Researcher: The target is the ParB-like nuclease domain-containing protein from Thermoactinomyces sp. DSM 45892.

Target sequence: MSTKSVVMIELDRIQIPYELAESKPREEKLERIRQHIQKSGELDEYIVVHQESLTLVDGYIRYLVARELGFTFVPVRWGNLREFGLYR

Starting antibody Fv: VH: EVQLQESGPGLVQPSQSLSITCTVSGFDLSYAFIHWVRQSPGKGLEWLGVIIPGSDTDYNAAFISRLSISKDNSKSQVFFKMNSLQTNDTAIYFCVRQTFMPIIVLYWGQGTLVTVSA VL: DVLMTQTPLSLPVSLGDQASISCRSSQTVVDTKGNSYLEWYLQKPGQSPKLLIYKASNRYSGVPDRFSGSGSGTDFTLKISRVEAADLGVYYCFQMNNLSLTFGGGTKLEIK

Folding the sequences together gives this model.
Amino acid sequence: MSTKSVVMIELDRIQIPYELAESKPREEKLERIRQHIQKSGELDEYIVVHQESLTLVDGYIRYLVARELGFTFVPVRWGNLREFGLYR
Amino acid sequence: EVQLQESGPGLVQPSQSLSITCTVSGFDLSYAFIHWVRQSPGKGLEWLGVIIPGSDTDYNAAFISRLSISKDNSKSQVFFKMNSLQTNDTAIYFCVRQTFMPIIVLYWGQGTLVTVSA
Amino acid sequence: DVLMTQTPLSLPVSLGDQASISCRSSQTVVDTKGNSYLEWYLQKPGQSPKLLIYKASNRYSGVPDRFSGSGSGTDFTLKISRVEAADLGVYYCFQMNNLSLTFGGGTKLEIK
Repeated sequence: MSTKSVVMIELDRIQIPYELAESKPREEKLERIRQHIQKSGELDEYIVVHQESLTLVDGYIRYLVARELGFTFVPVRWGNLREFGLYR
Repeated sequence: EVQLQESGPGLVQPSQSLSITCTVSGFDLSYAFIHWVRQSPGKGLEWLGVIIPGSDTDYNAAFISRLSISKDNSKSQVFFKMNSLQTNDTAIYFCVRQTFMPIIVLYWGQGTLVTVSA
Repeated sequence: DVLMTQTPLSLPVSLGDQASISCRSSQTVVDTKGNSYLEWYLQKPGQSPKLLIYKASNRYSGVPDRFSGSGSGTDFTLKISRVEAADLGVYYCFQMNNLSLTFGGGTKLEIK
């Protein structure tokens, strides 16, 4: 993995797939992620985004919590849409 | 509370290698962004590189050929190694933790002076 | 690579003077709402740099209101309305460029 695989992007530029936007994440997982980020100031896992379209590939709960907590820019990894078609 | 402390050799001879250890506490290193920055009278603050979660690194292009950053999450330590030092590498070296909430805030170590002299 | 140029490099003042420090950046991180992510730090002698201003114009917690930041695009200014002894030191503009930290060359605020 090269050092170029992680970039800082603005949350508002991330495109949310329709299926994820319609999903209802479990409150237990939201709260666990929220507690981690509030305590540490850091994400526990990278949000994964498709480079060409800026479409969210993985990390939707982390995306939601980061928005809730007022992050503007977040570190993301580039990912492949085919590998991350499911909600996570 | 967040603390970072650098430990280095003080005096280094030209052409030798520099090794500095940054020991951290008050946060989990495995999730952190840790930068190295040096400060010299002639050049002010100079970013050298960063190690990020997953141990990927990014380096200042001017230093990439002679700089290596690594870490041991279980020991809460970040390691800085720079080869082929010359006198213009004399500087105070800092490890720096970056956070993102809701703005970028930098938490600096106290710095360690490295003098490169024959 | 991003170049950040501060002027002046040295700024001699008398206590109580107004001071003005400029930072010009070859490119600036701007969010979709137009906020410029330019910060100002003060490093007092023997200390590490401390945050003064974030997002170009917002004072960080505990920073006196005699410090003000302004500017947008590529040109930014830090003003100190009445310099006190505690304000002496080196001022840096700062911007994160992707994963790297970019600092201006510094402006030393010192007594005439």

Modeller: All structures and effects on binding here are computed predictions, not measurements.

Researcher: The first trial changes H: phenylalanine 33 to histidine. H: and L: mark the antibody's heavy and light chains, each numbered sequentially, and unprefixed residues are the target's.

Modeller: H:Phe33, in CDR-H1, rests against Pro75. The predicted effect is strongly negative, with no reliable binding pose. A smaller, more polar ring probably suits the nonpolar proline less well.

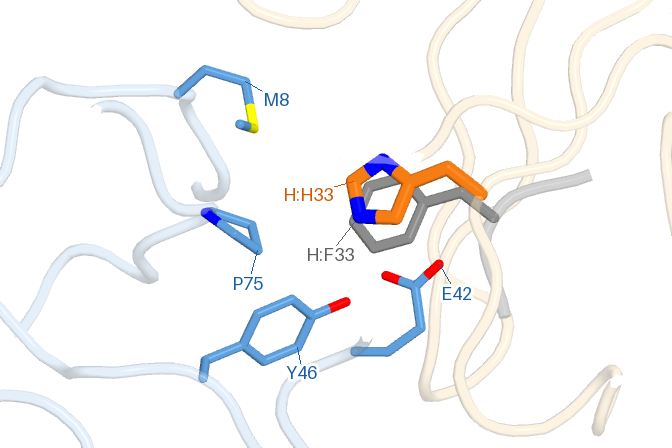
H:Phe33 (gray) changed to histidine (orange), with the target's Met8, Glu42, Tyr46 and Pro75 in blue. These views use one predicted model apiece and draw its polar contacts as dashes; some don't hold up in repeat predictions, and the text doesn't count them.

Researcher: What about its neighbour, H: alanine 32 to tyrosine?

Modeller: H:Ala32 only grazes Glu42. The change has a large negative predicted effect, and the complex becomes uncertain. There may be too little room for a ring.

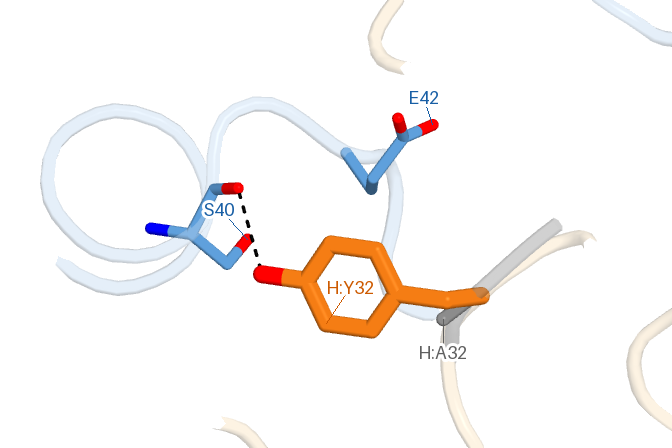
H:Ala32 to tyrosine, beside Ser40 and Glu42.

Researcher: And H: tyrosine 31 to glycine?

Modeller: H:Tyr31 lies against His36, Glu42 and Asp44. The predicted effect is sharply negative, and no convincing pose emerges. Glycine removes the side chain covering that patch and may also loosen the loop.

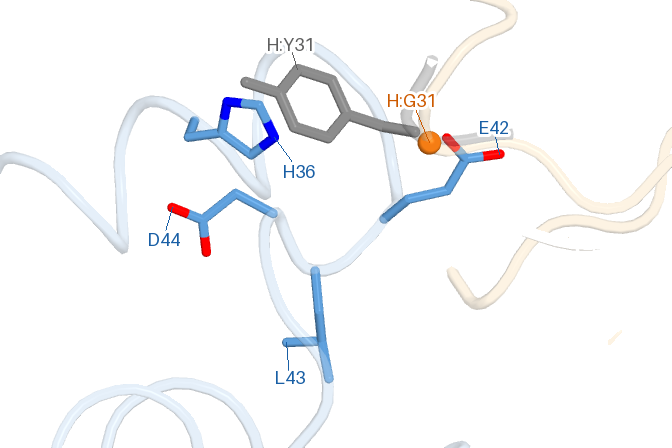
H:Tyr31 to glycine, with His36, Glu42, Leu43 and Asp44.

Researcher: In CDR-L3, what does L: leucine 99 to glutamate do?

Modeller: L:Leu99 packs against Val6 and Met8, on a target strand. The predicted effect is strongly negative, leaving the placement unresolved. Burying a charge against those greasy side chains is probably costly.

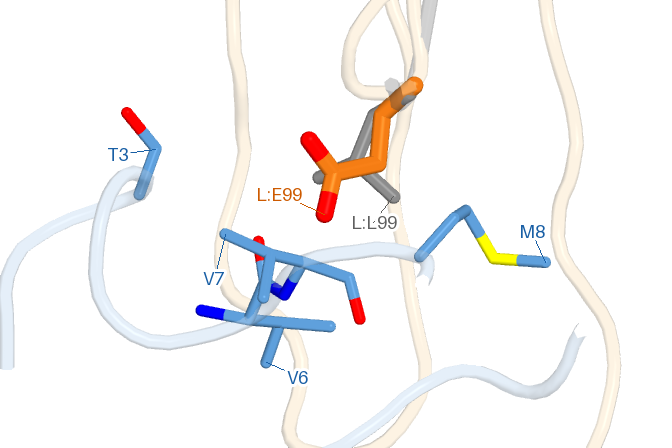
L:Leu99 to glutamate, overlaid on the template's pose near Val6, Val7 and Met8.

Researcher: How does H: tyrosine 31 to alanine compare?

Modeller: The template, our best design so far, still has that ring against His36, Glu42 and Asp44. Again the predicted effect is heavily negative, without a dependable pose. Alanine is less flexible than glycine, so the missing ring is the likelier cause in both cases.

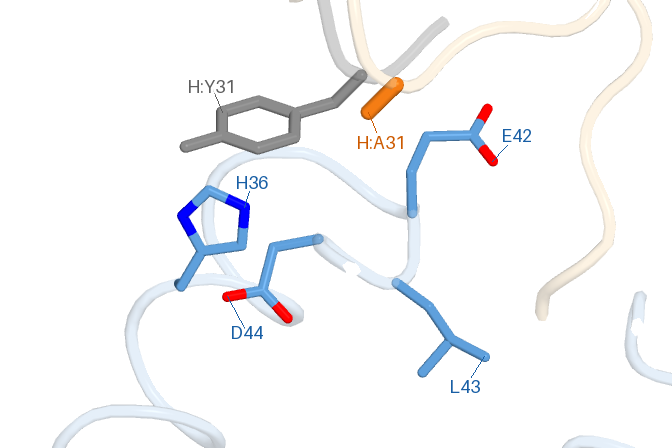
H:Tyr31 to alanine, with His36, Glu42, Leu43 and Asp44.

Researcher: In CDR-H2, what about H: proline 53 to tryptophan?

Modeller: H:Pro53 touches Tyr46 and hydrogen-bonds to it through the backbone. The predicted effect is large and negative, with no settled pose. The broad, rigid indole may not fit here.

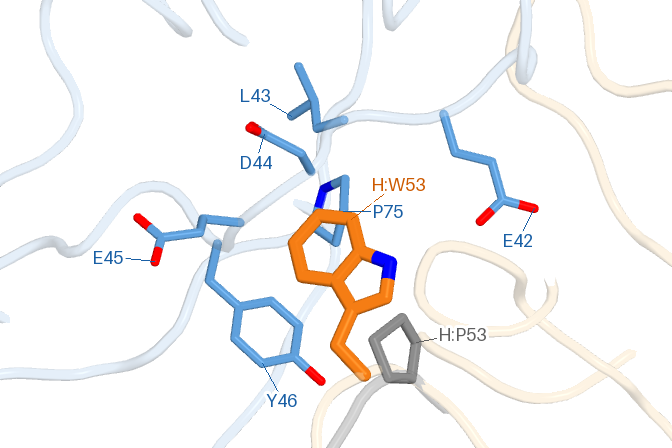
H:Pro53 to tryptophan, near Glu42 through Tyr46 and Pro75.

Researcher: And L: aspartate 31 to glutamine, in CDR-L1?

Modeller: L:Asp31 sits against Thr72 and Phe73, close to the like charge of Glu10. The predicted effect is strongly negative, and the pose is no longer trustworthy. Removing a repulsion might be expected to help, so the contacts don't explain this.

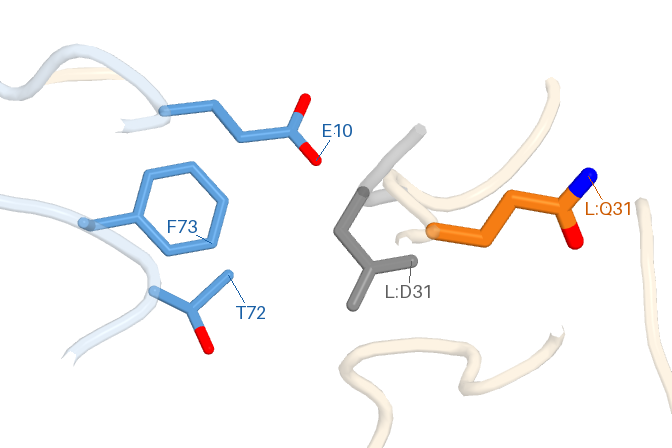
L:Asp31 to glutamine, with Glu10, Thr72 and Phe73.

Researcher: What follows from L: lysine 33 to leucine?

Modeller: L:Lys33 forms a salt bridge with Asp12. A large negative effect is predicted, with no clear binding arrangement. Leucine cannot pair with the acid and probably suits this polar spot poorly.

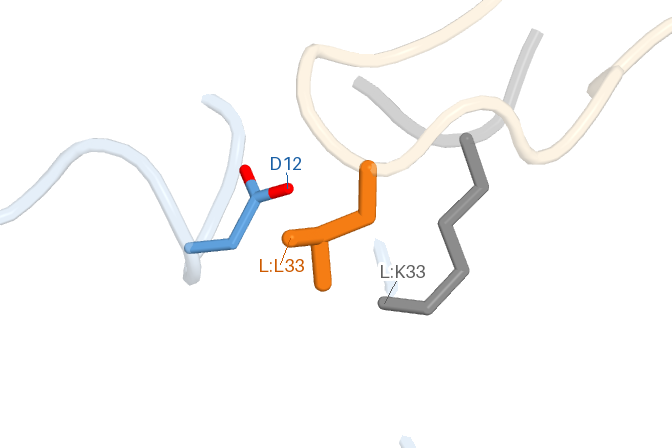
L:Lys33 to leucine, opposite Asp12.

Researcher: In CDR-H3, how does H: methionine 101 to tyrosine fare?

Modeller: H:Met101 lies among Ile37, Gln38, Leu69 and Phe71. The predicted effect is positive, and this becomes the template. The tyrosine keeps Ile37, Leu69 and Phe71 and trades Gln38 for Gly41, while H:Phe100 loses touch with Pro75. An aromatic ring plausibly fills this largely hydrophobic patch better.

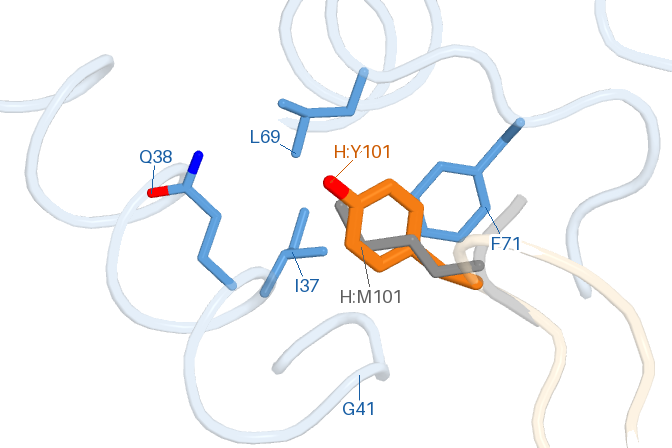
H:Met101 to tyrosine, among Ile37, Gln38, Gly41, Leu69 and Phe71.

Researcher: What about L: threonine 32 to tyrosine?

Modeller: L:Thr32 packs against Glu10 and hydrogen-bonds to it through both backbone and side chain. Here the predicted effect is steeply negative, and no credible pose remains. Tyrosine's hydroxyl probably sits too far out to take over that close bonding.

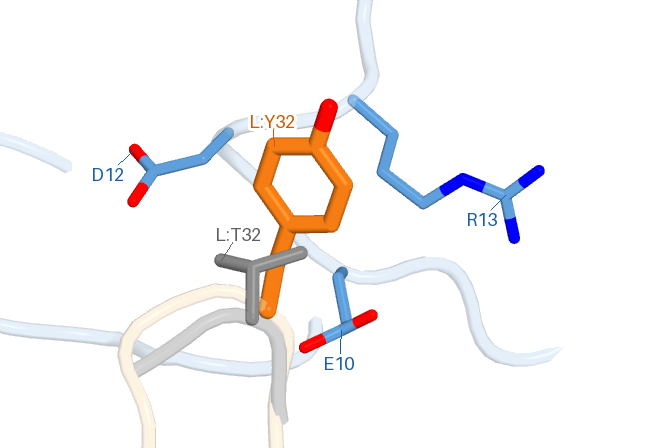
L:Thr32 to tyrosine, near Glu10, Asp12 and Arg13.

Researcher: And H: valine 105 to glutamine?

Modeller: H:Val105, in CDR-H3, has no consistent contact with the target. The predicted effect is neutral, so the template keeps valine. Glutamine finds no steady partner either, which probably explains the tolerance.

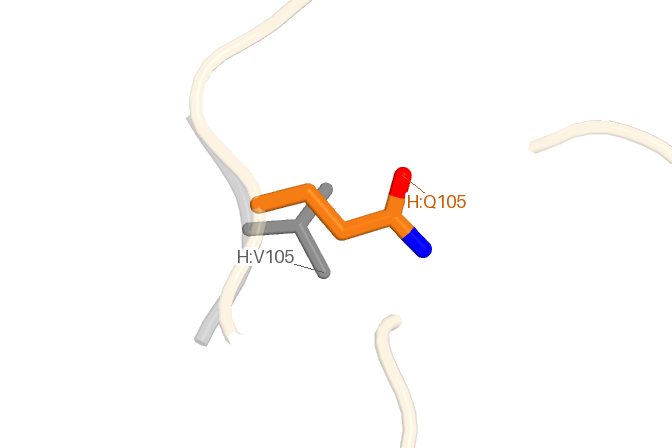
H:Val105 to glutamine, with no target residue close enough to draw.

Researcher: What happens with L: aspartate 31 to alanine?

Modeller: This is the aspartate against Thr72 and Phe73, near Glu10. The predicted effect is strongly negative, with the pose in doubt. Both a longer and a shorter neutral residue fare badly, so aspartate may help shape the loop, though the contacts don't show that.

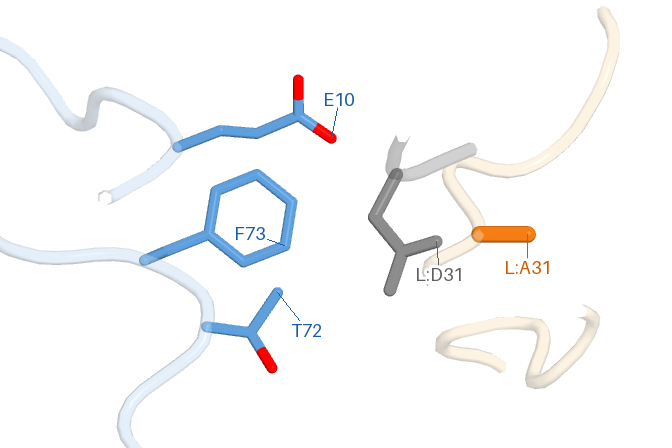
L:Asp31 to alanine, with Glu10, Thr72 and Phe73.

Researcher: And L: tyrosine 37 to phenylalanine?

Modeller: L:Tyr37, in CDR-L1, packs against Thr72 and Phe73 and hydrogen-bonds to Thr72. The predicted effect is plainly negative, so tyrosine stays. Phenylalanine keeps the packing but loses the bond, while L:Val29 slips off Phe73 and H:Tyr101 picks up Gln38. The hydroxyl seems to help position this loop.

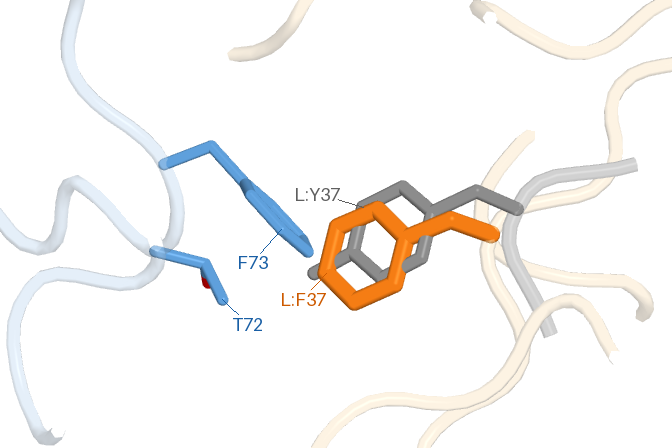
L:Tyr37 to phenylalanine, beside Thr72 and Phe73.

Researcher: What does H: proline 53 to methionine do?

Modeller: The proline offers its packing and backbone hydrogen bond to Tyr46. The predicted effect is strongly positive, making this the new template. Methionine keeps both and reaches Glu45. H:Ile52 now also packs against Tyr46, and H:Asp56 hydrogen-bonds to it. A slim, flexible side chain may settle in where tryptophan could not, letting the loop close around Tyr46.

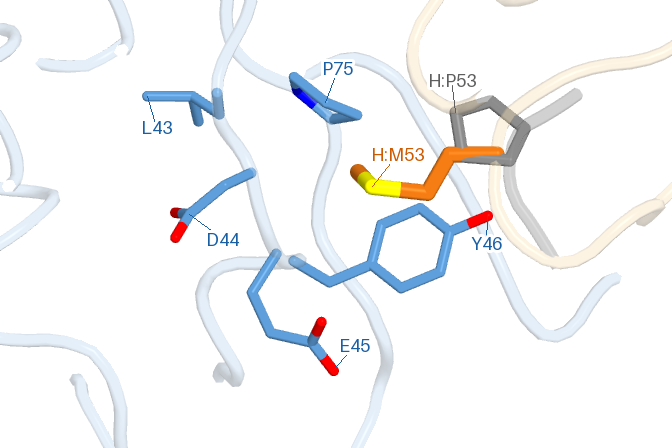
H:Pro53 to methionine, near Leu43 through Tyr46 and Pro75.

Researcher: How does H: phenylalanine 33 to histidine fare on this template?

Modeller: H:Phe33 now rests on Met8 as well as Pro75. Once more the predicted effect is large and negative. Histidine only brushes those residues, although H:Met53 gains contact with Pro75. The same result on both templates suggests a need for a full hydrophobic ring.

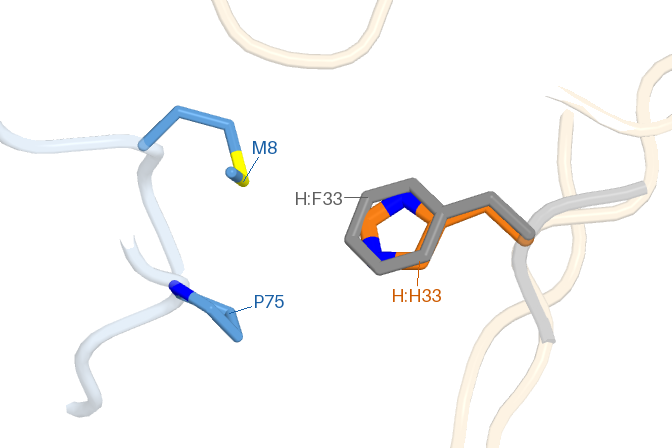
H:Phe33 to histidine, with Met8 and Pro75.

Researcher: What about H: glycine 54 to lysine?

Modeller: H:Gly54, in CDR-H2, makes no lasting target contact. The predicted effect is positive, and the template takes this change. Lysine forms a salt bridge with Glu45 and lies against Tyr46, while H:Met53 gains packing on Leu43 and H:Asp56 on Tyr46. It probably helps by pairing its charged tip with the acid while its long stem covers the ring.

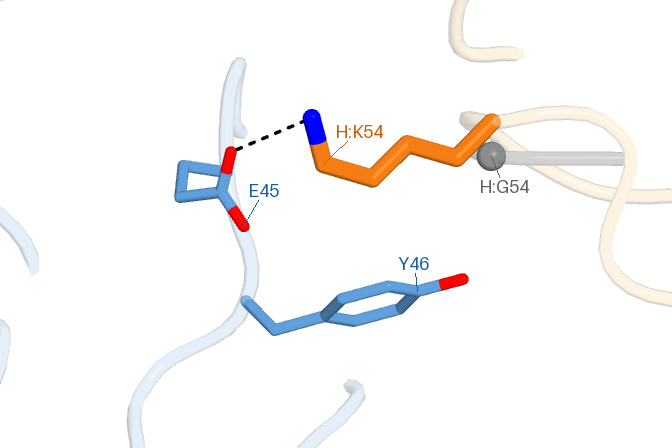
H:Gly54 to lysine, with Glu45 and Tyr46.

Researcher: And H: isoleucine 104 to lysine?

Modeller: H:Ile104, in CDR-H3, touches Phe73. The predicted effect is about neutral, and isoleucine stays. Lysine holds no steady contact, L:Met96 leaves Phe73 and H:Met53 leaves Leu43. Gains elsewhere may compensate: H:Asp56 meets Val6, H:Phe100 meets Phe71, and H:Arg97 bonds to the backbone of Ser40.

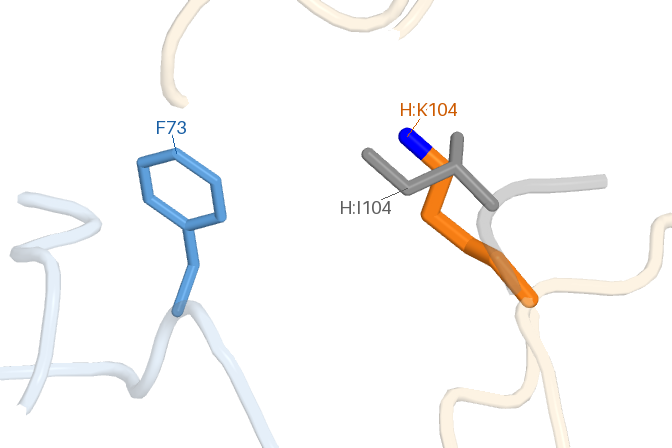
H:Ile104 to lysine, near Phe73.

Researcher: What about L: valine 29 to threonine?

Modeller: L:Val29, in CDR-L1, also leans on Phe73. The predicted effect is essentially neutral, so the template stands. Threonine keeps that contact, probably because its shape is so similar. The salt bridge from H:Asp58 to Lys4 and the hydrogen bond from L:Thr32 to Asp12 drop out without evident cost.

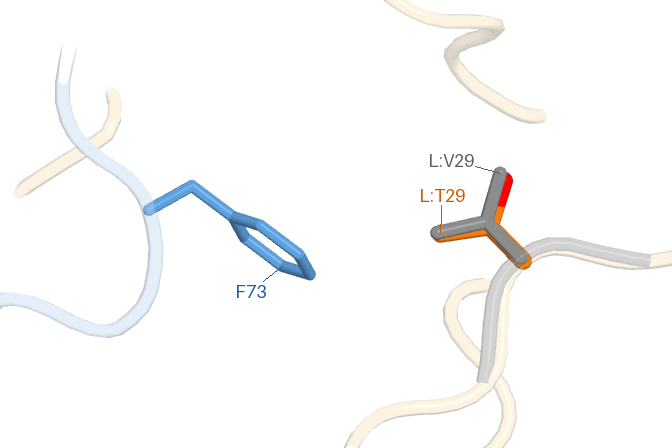
L:Val29 to threonine, beside Phe73.

Researcher: Which design is best overall?

Modeller: The one combining H: methionine 101 to tyrosine, H: proline 53 to methionine and H: glycine 54 to lysine. Its predicted effect relative to the start is strongly positive, and its interface is modelled with confidence.

Final design: VH: EVQLQESGPGLVQPSQSLSITCTVSGFDLSYAFIHWVRQSPGKGLEWLGVIIMKSDTDYNAAFISRLSISKDNSKSQVFFKMNSLQTNDTAIYFCVRQTFYPIIVLYWGQGTLVTVSA VL: DVLMTQTPLSLPVSLGDQASISCRSSQTVVDTKGNSYLEWYLQKPGQSPKLLIYKASNRYSGVPDRFSGSGSGTDFTLKISRVEAADLGVYYCFQMNNLSLTFGGGTKLEIK

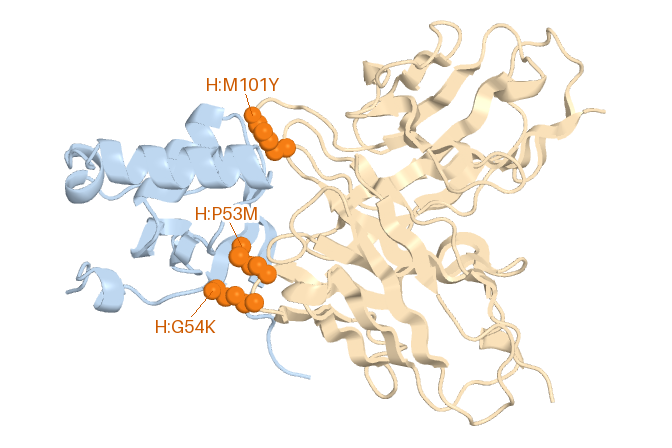
The whole final complex, with the target pale blue, the binder pale orange and the changed side chains as orange spheres.

Researcher: So what does this target want from a binder?

Modeller: The predictions favor hydrophobic cover for its nonpolar surfaces: phenylalanine at H:33 on Met8 and Pro75, leucine at L:99 on Val6 and Met8, and tyrosine at H:101 on Leu69 and Phe71. Around Glu45 and Tyr46 they favor long, flexible side chains, with methionine at H:53 and a positively charged lysine at H:54. They also favor keeping tyrosine at H:31, against His36, Glu42 and Asp44.

In CDR-L1, the preference is for specific polar residues: threonine at L:32 bonding to Glu10, aspartate at L:31 despite that nearby acid, lysine at L:33 and tyrosine at L:37. The last two are supported by their trials, although their respective bonds to Asp12 and Thr72 are absent from the final model. H:104, H:105 and L:29 each tolerate the polar replacement tried, without gain.

The predictions argue against bulky rings at H:32, H:53 and L:32, against shrinking H:31, and against histidine at H:33 or an acid at L:99, where the target offers hydrophobic packing.